Interviewer: The target is a BTB domain-containing protein from Aspergillus.

Target sequence: MLDYLYRGDYDEHELATEAQRYQDQGPALPKYANAMMHVTANKYAIRGLKDLTEKRLVSNLIHEWNDTNFIQLIQYVYGPRTPANSTLQTIVAQFAARHVSTLREFQSFHEVLKRFPDFMYVFSSEMMERVIQLEKEAL

Starting binder: NMSKRELYRRVAKILVRLHKGKSEEIRQQILDAKDIVEEIIKNNDDDDVAPELFAIVQQALFLFFFHP

Co-folded model of the target and the binder:
């Protein structure tokens, strides 16, 4: 946050590396750091930082997709630290719908669907919208 | 700008159209879900039934994407 306030920017890879000291397992995850910074930006009502973190999360999910890392992200975004009805929850559900063909192969994805009813609802809503879009593209 | 009722009805119809390659059991369950959705909509004019329609379509959706 301090880097943003001084420079109007932050380094997601440096932040992810620093945040890794507080993670249990796995590599530094830029998508997790962007989601954490989005929560902070909402808490302190910093609109510019919120918008930056959203754009970076989307870019990271497009260019650095990993099913198991994404499933961990779902648990953070729908967990108690993230405000309900946040833009993060919509973004994550949209990407889950986009990647359902691979995510469904993981038992942990099925467990997340059962454990997080709000995710199940938003994911299902996004899947319905995607079904309509796929029909339009197939004409 | 589509109503929830029309969204759920349209999704159910699309799933019936696209289910080739599924087992006959799964295909029949998706068709049954579409028929139930259409019957509920036929007998009800308001959004009181939207949660019930969502649940039925959600089940069909999961049969389509999560079952061979």
């Amino acid at each position: 946050m301090l880097d943003y306030l001084y420079r109007g920017d932050y380094d997601e890879h440096e932040l992810a590396t620093e945040a890794q000291r507080y993670q249990d397992q796995g590599p530094a995850l830029p998508k997790y750091a962007n989601a954490m910074m989005h929560v902070t930006a909402n808490k302190y009502a910093i609109r510019g930082l919120k918008d930056l973190t959203e754009k970076r999360l989307v870019s990271n999910l497009i260019h650095e997709w990993n099913d198991t890392n994404f499933i961990q992200l779902i648990q953070y975004v729908y967990g108690p630290r993230t405000p309900a009805n946040s833009t993060l929850q919509t973004i994550v559900a949209q990407f889950a719908a986009r990647h359902v063909s691979t995510l469904r192969e993981f038992q942990s994805f099925h467990e997340v669907l059962k454990r997080f009813p709000d995710f199940m609802y938003v994911f299902s809503s996004e899947m319905m919208e995607r079904v309509i879009q796929l029909e339009k593209e197939a004409l | 700008n589509m109503s929830k009722r029309e969204l759920y009805r349209r999704v159910a119809k699309i799933l019936v159209r696209l289910h080739k390659g599924k087992s006959e059991e799964i295909r029949q369950q998706i068709l049954d879900a579409k028929d139930i959705v259409e019957e509920i909509i036929k007998n009800n004019d308001d959004d009181d039934v939207a949660p019930e329609l969502f649940a039925i379509v959600q089940q069909a959706l999961f049969l389509f994407f999560f079952h061979p």

Designer: All structures and binding outcomes here are computed predictions, not measurements.

Interviewer: The first substitution is R17K, in binder helix 1, where arginine forms a salt bridge with target E135. Does binding go down?

Designer: No, predicted binding stays about level. Lysine keeps the bridge, so either positive side chain seems to serve. The starting binder remains the best design so far.

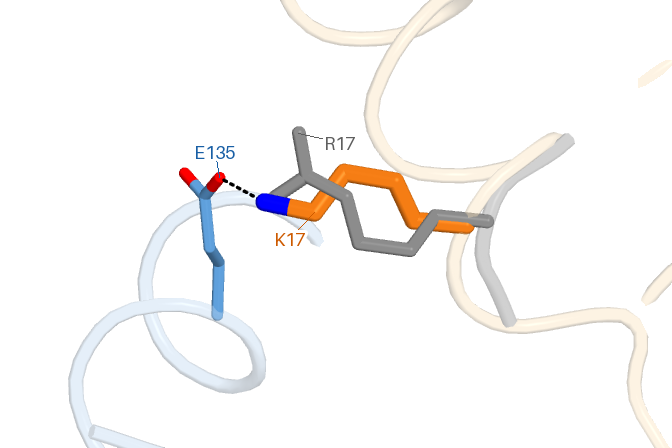
R17K beside target E135, with the old side chain gray, the new one orange and the target's residues blue. Dashes in these pictures mark polar contacts in a single prediction; a bond that most other predictions lack is treated as absent in the text.

Interviewer: Next come M2Y, F62V and F65A. Binder loop residue M2 grazes target I132. In helix 3, F62 rests against target M120 and F123, and F65 against V100, M127 and V131. What happens to the strength of the complex?

Designer: It is predicted to weaken greatly. Y2 and V62 only brush the target, and A65 keeps just a backbone hydrogen bond to target R104. Lost hydrophobic packing is the likely cause, though the individual effects can't be separated.

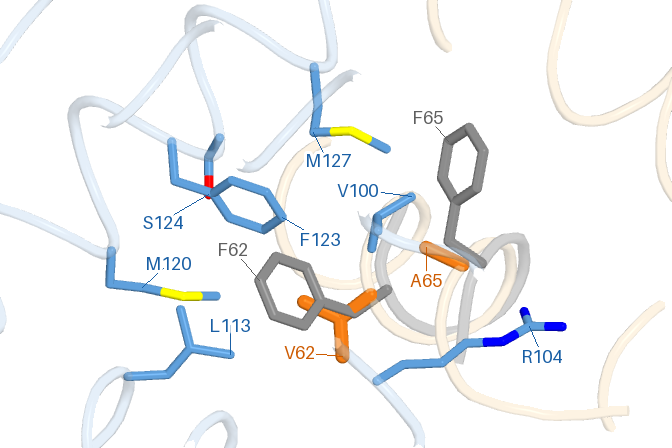
F65A and F62V with target V100, R104, M120, F123 and M127.

Interviewer: Take R10D, L61F and F65W. Binder R10 touches target I132 and pairs with E135, L61 meets target S124 and M127, and F65 covers its hydrophobic patch. Bad news for binding?

Designer: Yes, predicted binding suffers badly, and the variant can't be placed reliably. Aspartate may repel target E135, and the larger rings may crowd the interface.

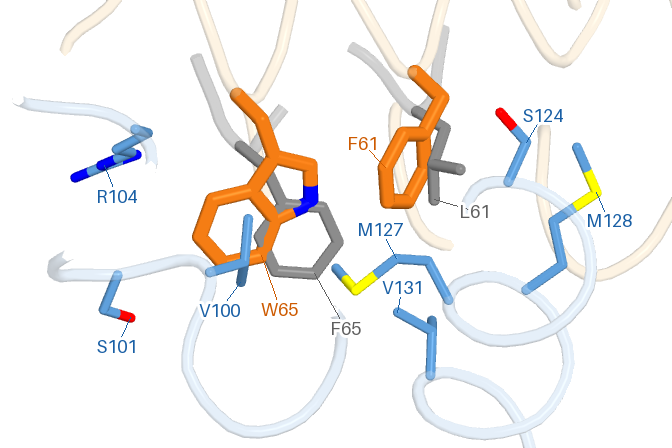
F65W and L61F with target V100, S124, M127 and V131.

Interviewer: Now V11S, L61K and F62S. Binder V11 sits against target M128 and I132, while L61 and F62 cover target M120, F123, S124 and M127. Does binding drop?

Designer: Yes, it is predicted to drop steeply, with no dependable binding arrangement. Three hydrophobic side chains become polar or charged, which probably makes them costly to bury.

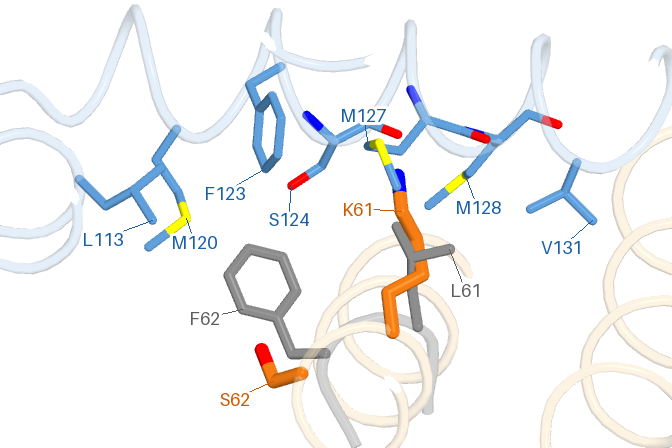
L61K and F62S near target M120, F123, S124 and M127, with the variant laid onto the earlier design's pose.

Interviewer: What do R10L, I14L and L61F do to the complex? Binder R10 and I14 both contact target I132 and E135, I14 also reaches V131, and L61 lies on target S124 and M127.

Designer: They greatly weaken it in the prediction, leaving the binder's position uncertain. All three replacements are hydrophobic, so shape may matter too. L61F appears in another poor variant, but isn't isolated in either.

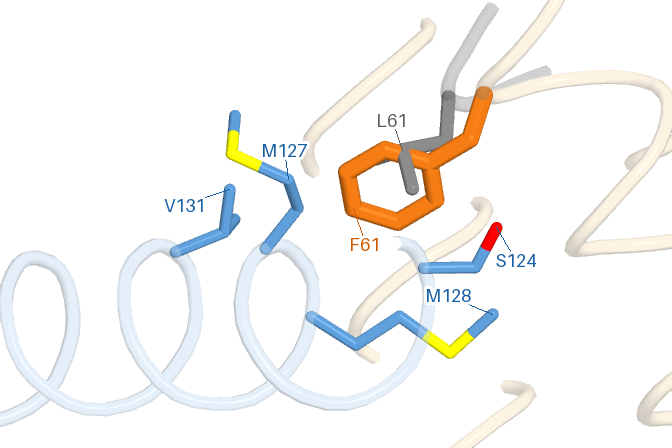
L61F with target S124, M127, M128 and V131.

Interviewer: V11F alone replaces the helix 1 valine lying against target M128 and I132. Is that bad news?

Designer: Yes, modelled binding suffers severely, and no trustworthy placement emerges. The space between the helices probably fits a small side chain and can't take a ring.

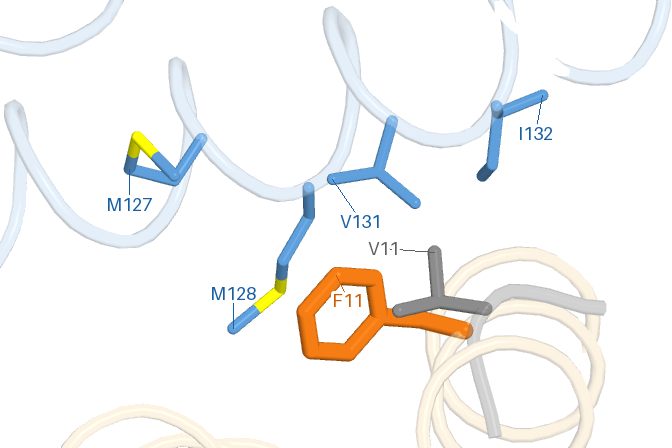
V11F with target M127, M128, V131 and I132.

Interviewer: F54H changes a helix 3 ring that touches target Y121, S124 and M128. Does binding fall?

Designer: No, it is predicted to hold roughly steady. Histidine keeps target Y121 and M128 and trades S124 for S125, suggesting that a more polar ring can do similar work here. The substitution isn't carried forward.

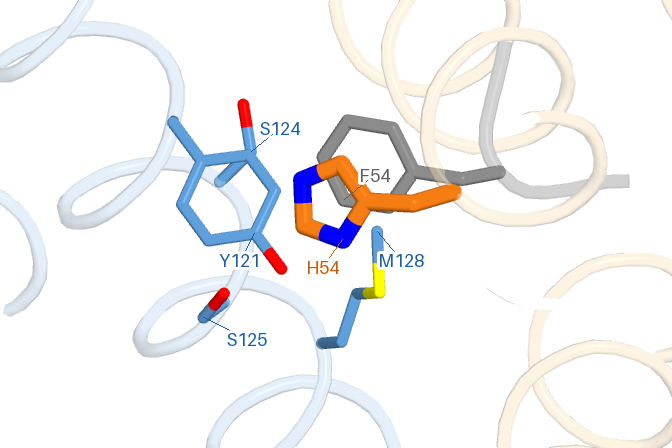
F54H with target Y121, S124, S125 and M128.

Interviewer: R10L on its own removes the arginine that contacts target I132 and bridges to E135. What does that do to the complex's strength?

Designer: Nothing notable, by prediction. Leucine keeps the I132 contact without the bridge, so that charge pair seems dispensable. This points to I14L, L61F or the combination as the trouble in the earlier variant containing R10L. The starting binder stays.

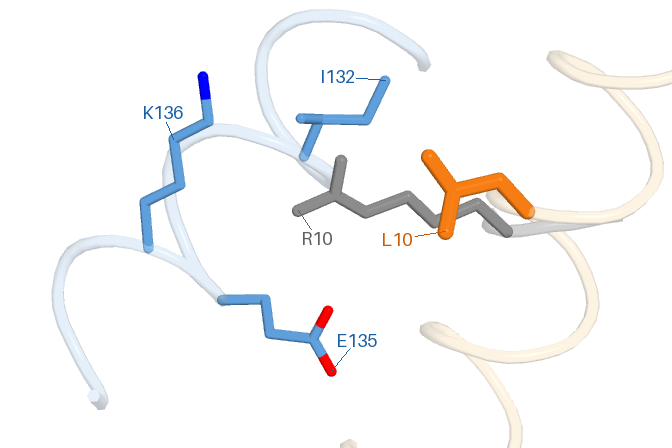
R10L with target I132, E135 and K136.

Interviewer: Consider M2I, R17H and F62T. Binder M2 skims target I132, R17 pairs with target E135, and F62 lies against target M120 and F123. Bad news for binding?

Designer: Yes, computed binding suffers heavily. None of the new residues holds a steady contact, and binder Q58 loses its hydrogen bond to target S124. Losing the F62 ring is a plausible cause, though the missing salt bridge may contribute.

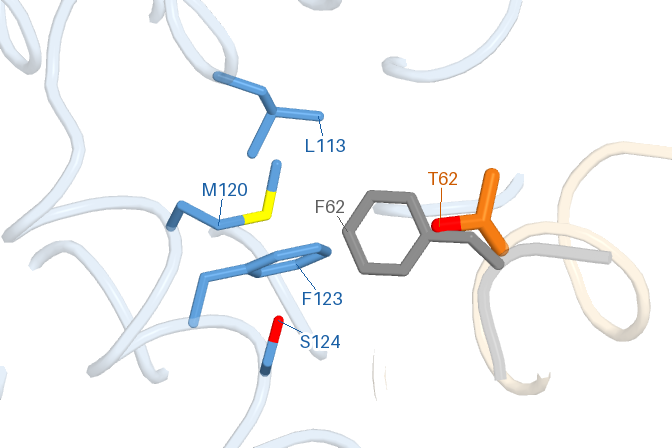
F62T with target L113, M120, F123 and S124.

Interviewer: F65L replaces the helix 3 residue that touches target V100, M127 and V131 and hydrogen-bonds through the backbone to R104. Does binding go down?

Designer: No, predicted binding goes up, making this the best design so far. Leucine retains target V100, M127 and the R104 bond but gives up V131. A few contacts elsewhere also disappear, so the contacts don't explain the gain. Perhaps leucine fits more comfortably while staying hydrophobic.

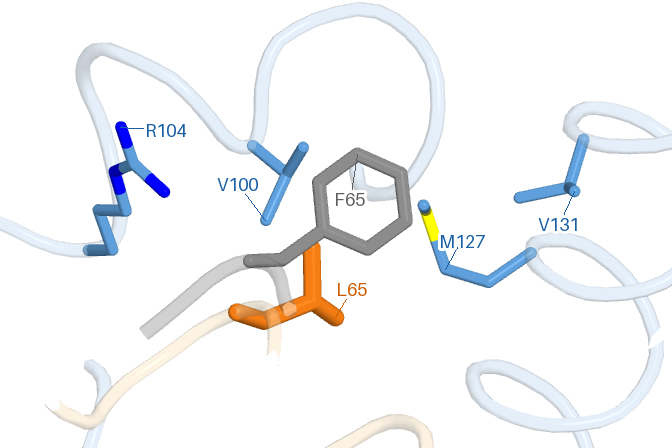
F65L with target V100, R104, M127 and V131.

Interviewer: On that design come F54Y, F62M and F66Y. Binder F54 meets target Y121, S124 and M128, F62 meets target M120 and F123, and F66 nestles among target R104, F109, H110 and L113. How does the complex fare?

Designer: It is predicted to be much weaker. Y54 keeps its partners, but M62 loses target F123, Y66 loses target F109 and H110, and Q58 lets go of target S124. That suggests a poorer fit at positions 62 and 66, without singling out either.

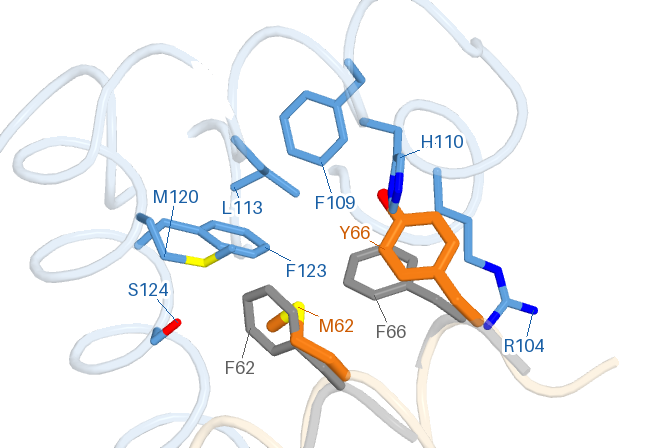
F66Y and F62M with target F109, H110, L113, M120 and F123.

Interviewer: Another variant combines F54H, L61V and F66Y. The two binder rings start with those same contacts, and L61 touches target M127. Is this bad news?

Designer: Yes, expected binding suffers greatly. Yet H54 gains a hydrogen bond to target S124, V61 reaches target V131, and Y66 bonds to target H110 and, through the backbone, R104. Meanwhile binder L7 and R10 lose target I132, and L65 loses target V100. The contacts give no clear explanation, though the new bonds may not repay the cost of burying polar groups.

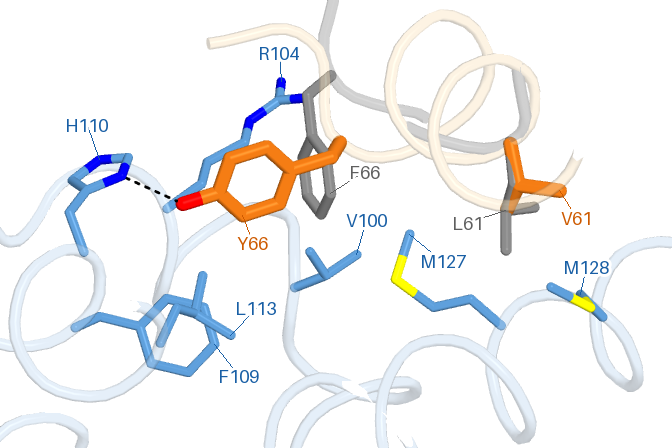
F66Y and L61V near target V100, R104, H110 and M127, with the old binder laid onto the new pose.

Interviewer: Next are K13E and L18Y in binder helix 1, with I36K in helix 2. None of the old residues steadily touches the target. Does binding decrease?

Designer: No, it is predicted to increase, and all three join F65L in the best design so far. Y18 now lies against target E135, and binder F66 picks up target V100, while E13 and K36 make no steady contact. Tyrosine may extend the interface, but the gain belongs to the three together.

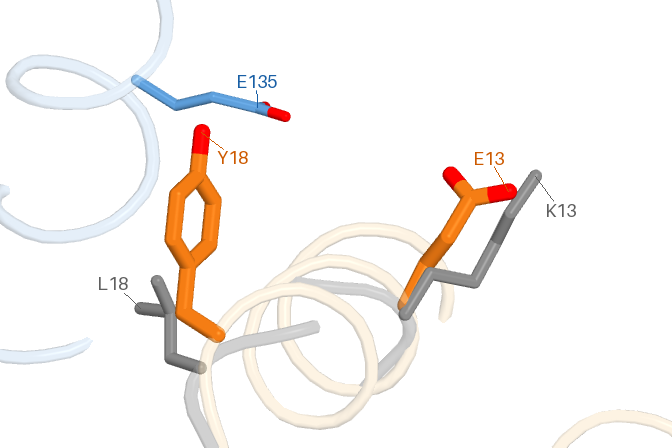
L18Y and K13E with target E135.

Interviewer: Then L7M, R17K and G21D. Binder L7 touches target I132, R17 pairs with target E135, and loop residue G21 has no stable contact. What do these do to the complex's strength?

Designer: Nothing notable in the prediction, and they aren't kept. M7 and K17 preserve those contacts, and D21 adds none. The replacements at the interface probably resemble the originals closely enough.

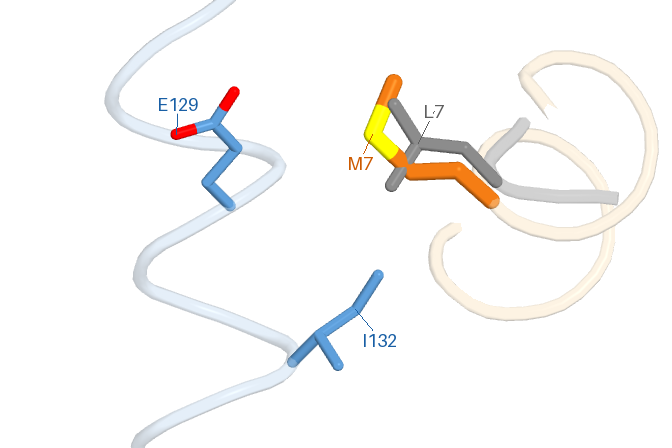
L7M with target E129 and I132.

Interviewer: R17K comes up alone on this newer design, again at the salt bridge to target E135. Bad news?

Designer: No, it's neutral news for predicted binding. Lysine again forms the bridge, suggesting that the shared positive charge is enough. R17 stays.

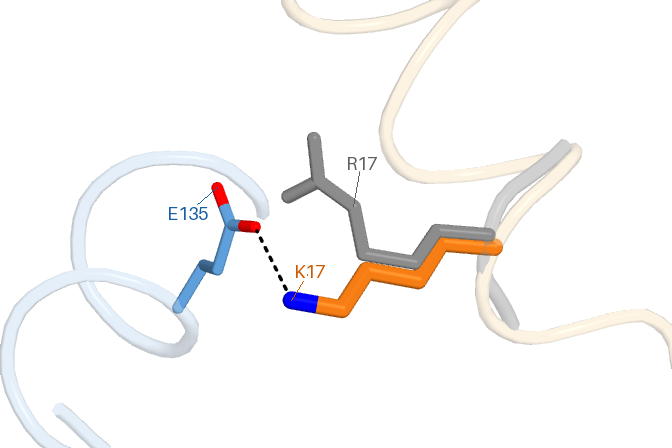
R17K with target E135.

Interviewer: L65D replaces the binder leucine resting on target V100 and M127. Does binding go down?

Designer: Yes, predicted binding falls sharply. Aspartate keeps target M127 and the backbone bond to R104 but loses V100. Putting a charge on this hydrophobic patch is probably costly, even with the target's arginine nearby.

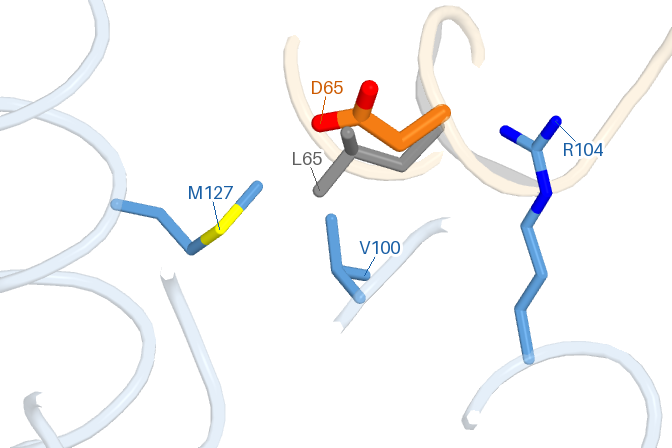
L65D with target V100, R104 and M127.

Interviewer: Which design is best overall?

Designer: The one carrying K13E, L18Y, I36K and F65L. It is predicted to bind better than the start, with a confidently modelled interface.

Final binder: NMSKRELYRRVAEILVRYHKGKSEEIRQQILDAKDKVEEIIKNNDDDDVAPELFAIVQQALFLFLFHP

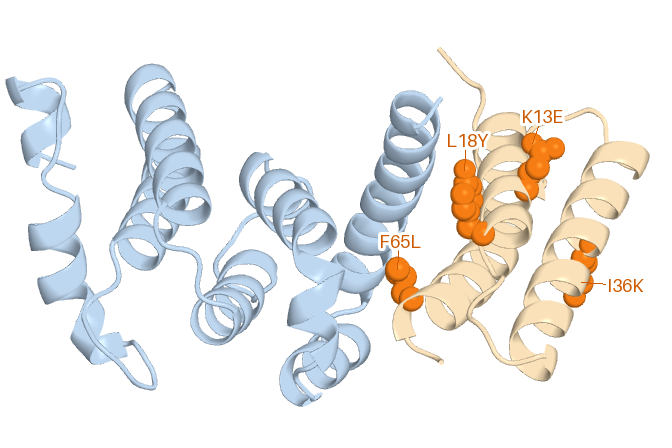
The whole final complex, with the target pale blue, the binder pale orange and the side chains changed by K13E, L18Y, I36K and F65L as orange spheres.

Interviewer: What does this target want from a binder?

Designer: The predictions favor a closely fitted hydrophobic face built from two helices. On binder helix 3, that means leucine at 65 against target V100 and M127, and phenylalanines at 62 and 66 around target L113 and F123, though the evidence for those rings comes from combined substitutions. Position 54 accepts phenylalanine or histidine, V57 covers target M128, and Q58 hydrogen-bonds to target S124.

On helix 1, they favor a small hydrophobic residue at 11, with L7, Y8 and I14 helping to cover target M128, V131 and I132. Near target E135, arginine or lysine suits position 17, position 10 tolerates leucine, and tyrosine at 18 may help.

They disfavor a bulky ring at 11 and a negative charge at 65. Every combination that changes binder L61, F62 or F66 is predicted to bind far worse, so keeping those residues is the safer choice.